# Substitutions in a minibinder against a cyanobacterial endonuclease/exonuclease/phosphatase domain-containing protein

The starting design is a 66-residue minibinder that pairs two strands with strands of the target, an endonuclease/exonuclease/phosphatase domain-containing protein from Cyanobacteriota. All structures and outcomes here are computed predictions, plausible but untested by experiment.

Target: MGIKIITFNIRYDKPDPGNYRWEVRKNAVASLIYEYAPDIIGTQEVKVNQLLDLQKLLPNYYSLGGDRRGTGDDEHCAIFYKKDRLNCLDHGDFWLSETPNVPASITSSWGNHLPRIASWARFNIVEDNRQIVIINTHLDYDSKKAR

Starting design: NSKRLRRALFEVYPEGGLPLLVVLVDVVVSPDADEEEVRRQMRLLLDVVARFAKEKFGIDVTFEIN

Folding the sequences together gives this model.
């Protein structure tokens, strides 16, 4: 009666050589997900094109969560869940700042220069009606990029 | 081991009573990052998560950062 969870940073789609390109590796990512057969997937570094590709490759999952800037073209911390195992009771996004309800907000005195989204969902587990809450986020500390 | 492979698989067993909360935090730290600055930022950012969890779900959360 356990719930399988995978956290999976898929690395955003950038110009990479060879087999590291998203267009090449997206099928391998989907194959790993099918092999593990998780009930819930917390993903990170997901651009909108990658989100759309995963939705097509994983037809037995729903997904939720917006991008970190609220514009539809930045990185997501998307949560995927199995359609037949979980019912989503509620979901949302918040930002890791002094004003979490303000989309794309940052608190620059904290030292981060990019917004950090946390996506969450409250699920009912179909099998036994117990509840699970997921919060999914991504913290990236590269001092050269951050400055 | 999510940091080494950028993925981790685990299984949780919700019990009766309150909902089970699972917080997934993917952390990427460059080799030349200032460890104390990273810990300071992590504490501030994760405190937002803890406060949100308390306000939204009524669940108390504490994070330990080494």
């Amino acid at each position: 009666m356990g719930i399988k969870i995978i956290t999976f940073n898929i690395r955003y789609d950038k110009p990479d050589p060879g087999n590291y390109r998203w267009e090449v590796r997206k099928n391998a990512v989907a194959s790993l997900i099918y092999e593990y057969a998780p009930d819930i997937i917390g993903t990170q570094e997901v651009k909108v094109n990658q989100l759309l590709d995963l939705q097509k490759l994983l037809p037995n999952y729903y997904s939720l969560g917006g991008d970190r800037r609220g514009t539809g073209d930045d990185e997501h911390c998307a949560i995927f869940y199995k359609k037949d195992r979980l019912n989503c009771l509620d979901h949302g996004d918040f930002w890791l700042s002094e004003t979490p309800n303000v989309p794309a907000s940052i608190t620059s005195s904290w030292g981060n220069h990019l917004p950090r989204i946390a996506s969450w969902a409250r699920f009912n587990i179909v099998e036994d009606n117990r509840q699970i809450v997921i919060i999914n986020t991504h913290l990236d500390y590269d001092s050269k990029k951050a400055r | 081991n999510s940091k080494r492979l950028r993925r981790a698989l685990f299984e949780v067993y919700p019990e009766g009573g309150l909902p089970l909360l699972v917080v997934l935090v993917d952390v990427v730290v460059s080799p030349d990052a200032d460890e104390e600055e990273v810990r300071r930022q992590m504490r501030l950012l994760l405190d937002v998560v803890a406060r949100f969890a308390k306000e939204k779900f009524g669940i108390d959360v504490t994070f330990e950062i080494n």

The binder's first strand runs along target Ile3 to Thr7, and its second along target Val133 to Tyr141. Its helix lies against target Phe94, Leu96, Trp110 and Trp120. Below, residues belong to the binder unless assigned to the target. Each mutant is compared with the reference, the best design so far.

## Pro19 to Gln and Asp26 to Leu

This mutant is a poorer predicted binder than the starting design. In the second strand, Leu26 keeps the backbone pairing but cannot make the aspartate's hydrogen bonds to target Asn9 and His138. Loop residue Gln19 also loses most of the proline's contact with target Gln131.

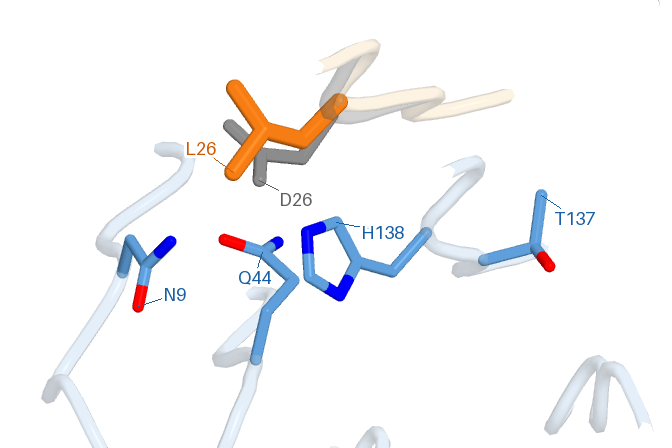
Asp26 to Leu near target Asn9, Gln44 and His138, with the old side chain gray, the new one orange and target residues blue. Here and below, any dashes link polar atoms that lie close in one sampled model; the description keeps to bonds found in a majority of the models.

## Leu24 to Lys and Glu37 to Met

Predicted binding is reduced. Leu24, in the second strand, rests against target Ile5 and Asn136; lysine trades these for target Thr7 and brings a charge into a probably unsuitable, partly hydrophobic site. On the helix, Met37 reaches target Ala146.

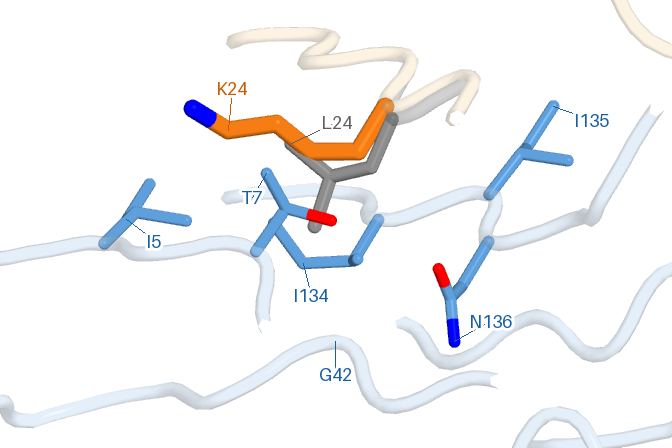
Leu24 to Lys near target Ile5, Thr7 and Asn136.

## Glu37 to Phe and Val48 to Leu

These helix substitutions leave predicted binding essentially unchanged. Phe37 gains contact with target Gly111 and Tyr141, while Leu48 keeps target Phe94, Leu96 and Pro100 but loses Ser97 and Trp110. Gains and losses may cancel.

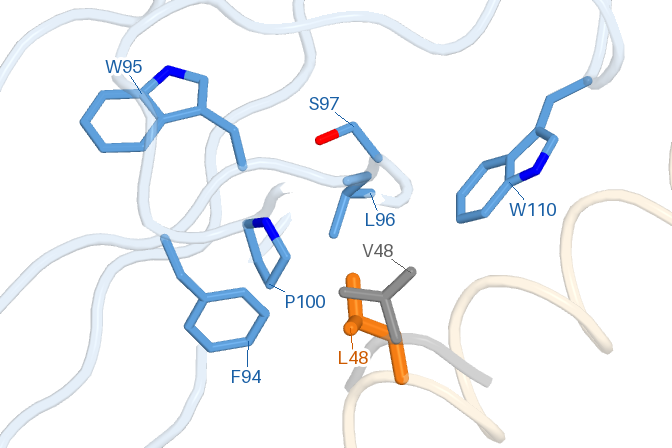
Val48 to Leu near target Phe94, Leu96, Pro100 and Trp110.

## Arg4 to Phe and Gly16 to Asp

The mutant scores above the reference and replaces it. In the N-terminal loop, Arg4 has no lasting contact, whereas Phe4 lies against target Arg11 and Tyr20. Asp16, in the loop between the strands, forms a salt bridge with target Arg130, which glycine only grazes. Either change could account for the gain.

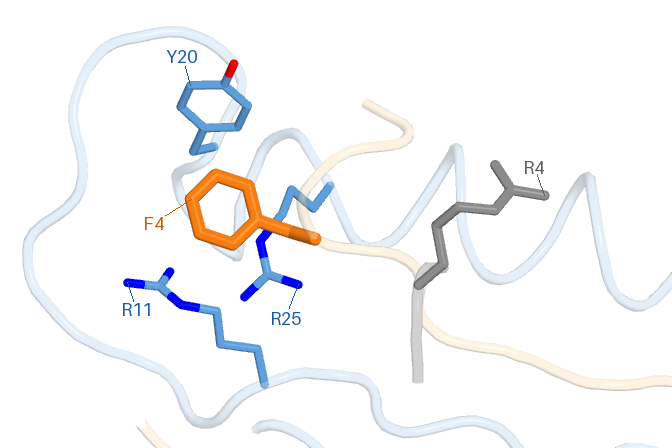
Arg4 to Phe near target Arg11 and Tyr20, with the old binder overlaid on the new pose.

## Leu9 to Trp and Val48 to Tyr

Predicted binding is greatly reduced. Trp9, in the first strand, retains the leucine's contacts with target Ile6 and Tyr36. Tyr48 keeps target Phe94 and Pro100 but loses Leu96, Ser97 and Trp110, and Arg40 loses its hydrogen bond to the backbone of target Trp110. Tyrosine may be too bulky where valine and leucine fit.

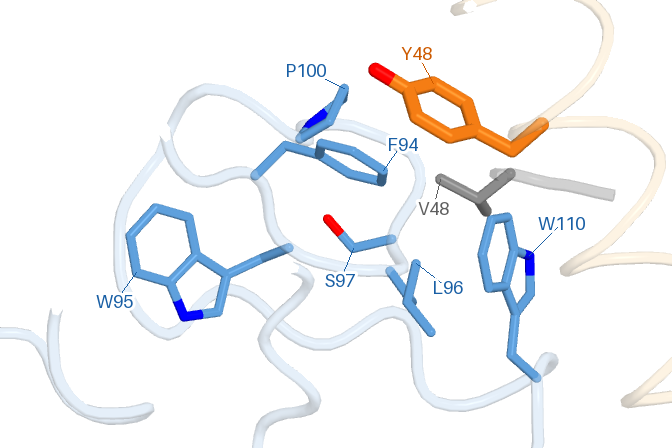
Val48 to Tyr near target Phe94, Leu96, Pro100 and Trp110.

## Ala8 to Val and Pro14 to Trp

This pair scores below the reference. Pro14, just past the first strand, nestles against target Ile3, Ile125 and Ile132 and makes a backbone hydrogen bond to target Arg130; tryptophan merely leans on that arginine. Val8 touches target Thr7 but loses its backbone bond to it, and Arg6 unpairs from target Asn9, suggesting a loosened strand.

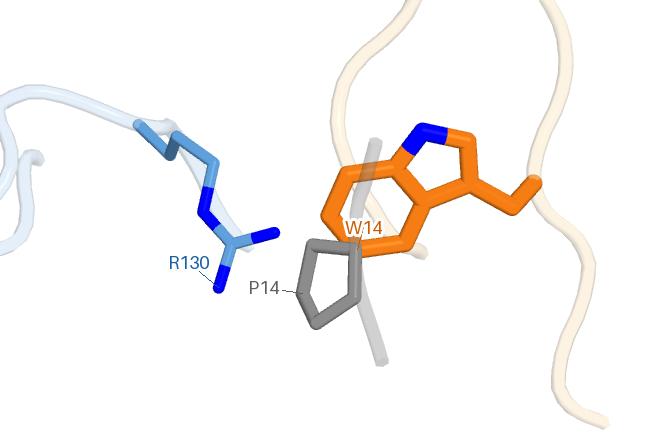
Pro14 to Trp near target Arg130, with the old binder overlaid on the new pose.

## Lys3 to Leu and Leu45 to Met

Predicted binding is improved, and this mutant becomes the reference. On the helix, Met45 keeps target Leu96 and Trp110 and exchanges Leu139 for Asn112 and Arg116, perhaps because its flexible chain reaches farther. Gln41 gains a hydrogen bond to the backbone of target Trp110. Leu3 has no persistent contact, though removing the lysine's charge may also contribute.

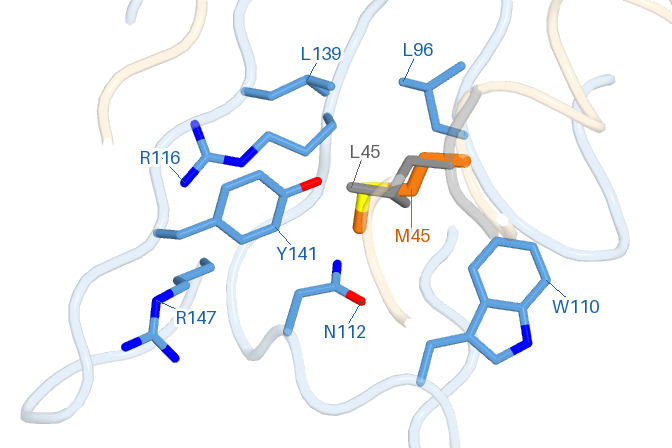
Leu45 to Met near target Leu96, Trp110, Asn112 and Arg116.

## Asn1 to Met and Glu11 to His

The result is a poorer predicted binder. Glu11, in the first strand, lies against target Gly2 and Lys4, where a negative charge plausibly suits the lysine. Neither His11 nor the terminal Met1 holds a contact, and Arg6 again unpairs from target Asn9.

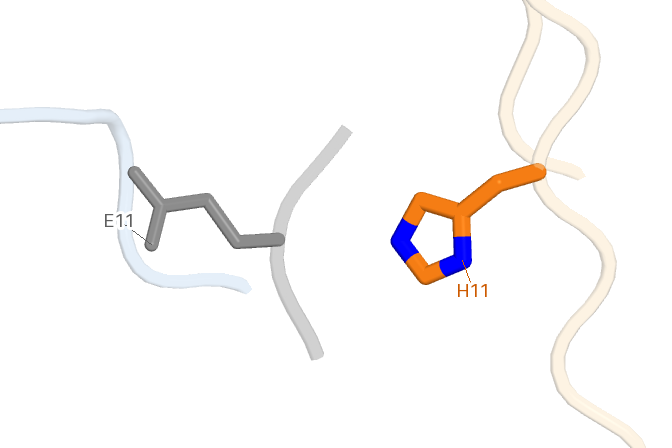
Glu11 to His, with the old binder overlaid on the new pose and no target residue near enough to draw.

## Leu5 to Asp and Arg7 to Met

The mutant scores about level with the reference. Loop residue Asp5 gives up the leucine's contact with target Phe8. In the first strand, Met7 loses a hydrogen bond to target Tyr36 but packs against that ring and target Leu32, which may compensate.

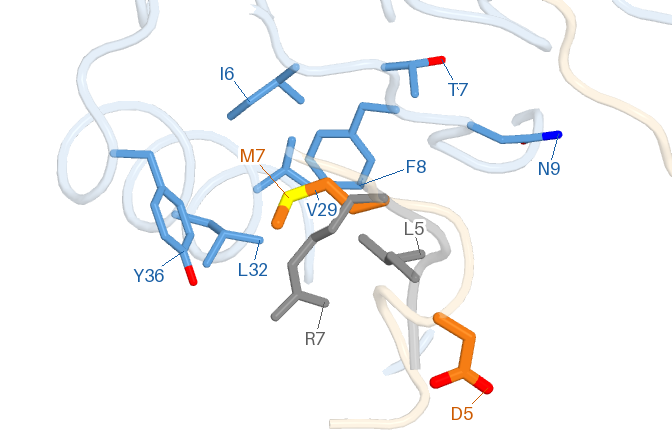
Leu5 to Asp and Arg7 to Met near target Phe8, Leu32 and Tyr36.

## Asp16 to Glu and Leu20 to Met

Predicted binding is about the same. Glu16 loses the salt bridge to target Arg130, suggesting that this bridge is dispensable. At the start of the second strand, Met20 keeps the backbone bonds to target Gln131 and Val133, which need no particular side chain.

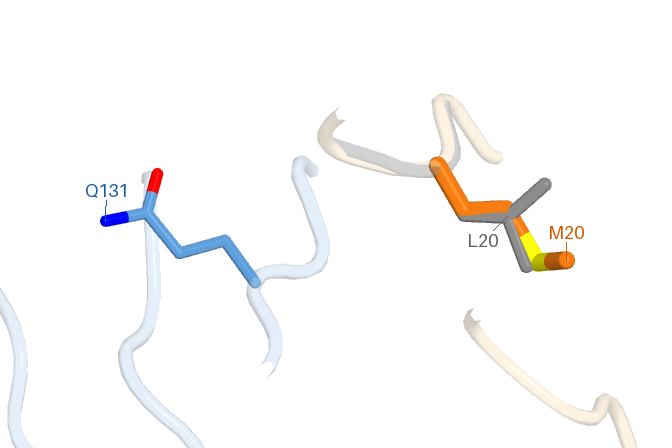
Leu20 to Met beside target Gln131.

## Glu11 to Gly and Val49 to Ile

This mutant scores below the reference. Like histidine, Gly11 loses target Gly2 and Lys4, and the pairing of Arg6 with target Asn9 disappears. On the helix, Ile49 adds target Leu96 to the valine's contacts with Phe94 and Ile135, so position 11 is the likelier cause.

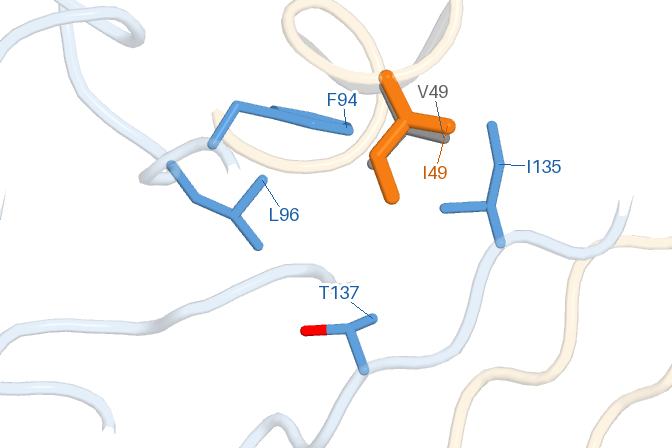
Val49 to Ile near target Phe94, Leu96 and Ile135.

## Glu15 to Arg and Phe52 to Trp

There is little change in predicted binding. Loop position 15 only brushes target Arg130 with either charge. On the helix, Trp52 keeps target Phe94 and Trp120 and extends to Pro100 and Asn101, so this site appears to accept a larger ring.

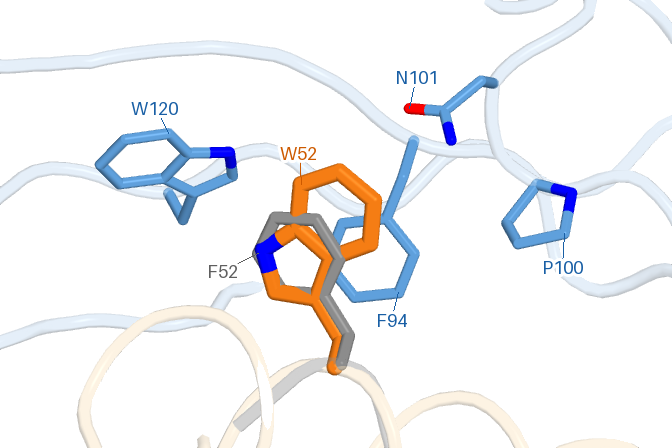
Phe52 to Trp near target Phe94, Pro100, Asn101 and Trp120.

## Phe4 to Gln and Val27 to Asp

Predicted binding is reduced. Phe4 has no stable contact in the current reference, nor does Gln4. In the second strand, Asp27 loses the valine's packing against target Tyr141, and Met42 loses its hydrogen bond to the same tyrosine. A charge probably disrupts this hydrophobic junction of strand and helix.

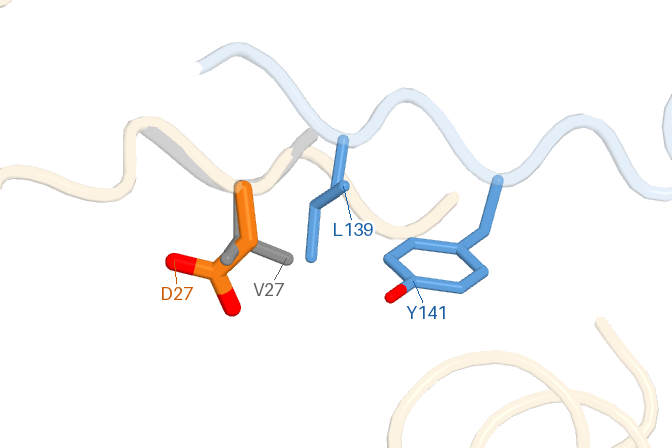
Val27 to Asp near target Leu139 and Tyr141.

## Asn1 to Leu and Val22 to Tyr

This is a much poorer predicted binder. Leu1 gains contact with target Asn19 and Tyr20. In the second strand, Tyr22 meets the same target residues as valine, Ile5, Ile132 and Ile134, but Leu20 unpairs from target Gln131. Crowding by the ring is possible, although the contacts hardly explain so large a drop.

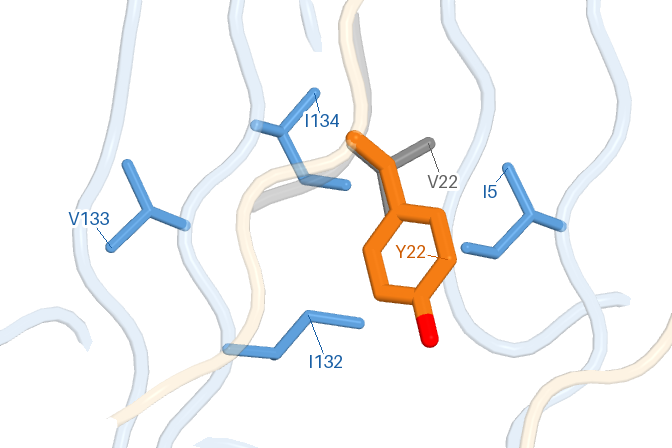
Val22 to Tyr near target Ile5, Ile132 and Ile134.

## Ala8 to Tyr and Pro14 to Phe

The pair scores below the reference. Tyr8 preserves the backbone bond to target Thr7. Phe14, unlike tryptophan, keeps target Ile3, Ile125 and Ile132, but it too loses the backbone hydrogen bond to target Arg130. Proline may shape this loop better than either aromatic residue, though position 8 changes in both mutants.

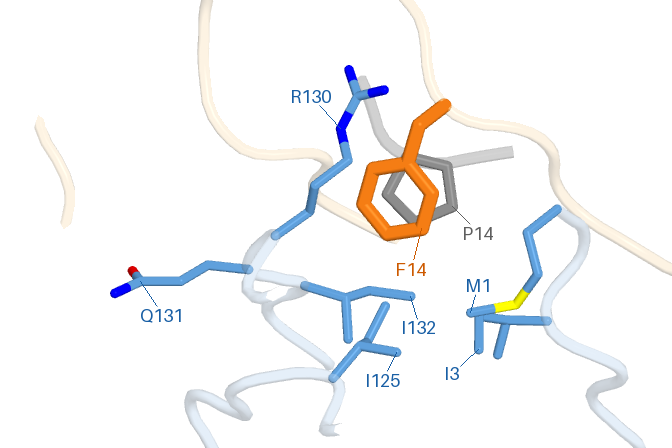
Pro14 to Phe near target Ile3, Ile125, Arg130 and Ile132.

## Met45 to His and Leu46 to Met

Predicted binding is effectively unchanged. His45 stays against target Leu96 and Trp110 and hydrogen-bonds to target Asn112 and Tyr141, while Gln41 and Met42 lose hydrogen bonds to the target, perhaps offsetting this. Position 46, also on the helix, remains at the fringe of target Leu139.

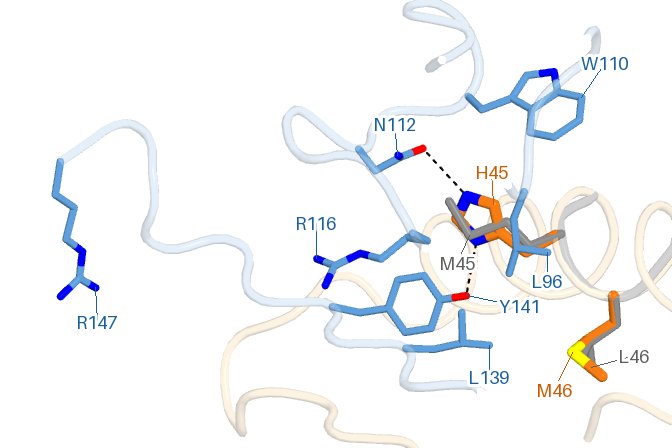
Met45 to His and Leu46 to Met near target Trp110, Asn112, Leu139 and Tyr141.

## Leu24 to Tyr and Asp26 to Leu

The mutant scores far below the reference. Tyr24 hydrogen-bonds to target Thr7 but, like lysine, loses Ile5 and Asn136. Leu26 again forfeits the hydrogen bonds to target Asn9 and His138. Both keep their backbone pairing, which points to poor side-chain fit.

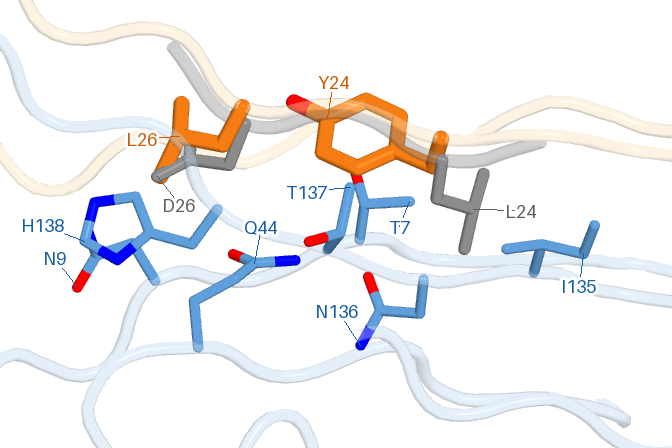
Leu24 to Tyr and Asp26 to Leu near target Thr7, Asn9, Asn136 and His138.

## The final design and the target's preferences

The best predicted binder carries Lys3 to Leu, Arg4 to Phe, Gly16 to Asp and Leu45 to Met. It scores above the starting design, and its interface is modelled with confidence.

Final design: NSLFLRRALFEVYPEDGLPLLVVLVDVVVSPDADEEEVRRQMRLMLDVVARFAKEKFGIDVTFEIN

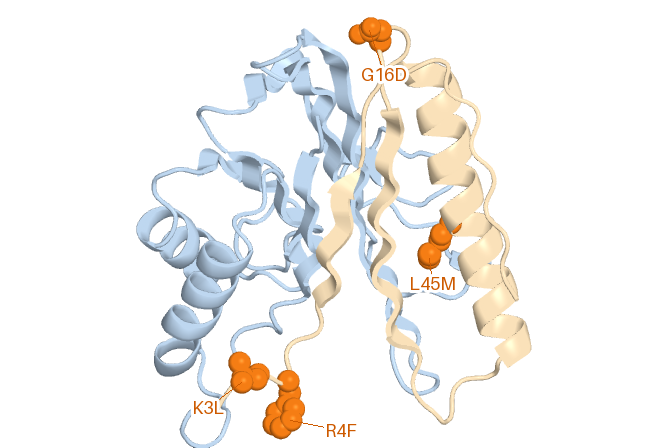
The final complex, with the target pale blue, the binder pale orange and side chains that differ from the start as orange spheres.

Because substitutions come in pairs, preferences at individual positions are inferences. The predictions favor intact backbone pairing along both strands, supported by aliphatic side chains: Val22 and Leu24 against target Ile5, and Val27 against target Tyr141. They also favor Asp26 for hydrogen bonding to target Asn9 and His138, Glu11 beside target Lys4, and small Ala8 together with Pro14.

On the helix, the predictions favor methionine or histidine at 45 near target Trp110 and Asn112, valine or leucine at 48 against target Phe94 and Leu96, and an aromatic ring at 52 against target Phe94 and Trp120. Phe4 and Asp16 arrive with a predicted gain, but neither one's contacts appear essential.

The predictions disfavor tyrosine at 22, 24 or 48, aromatic rings at 14, lysine at 24, aspartate at 27, leucine at 26 and loss of the glutamate at 11.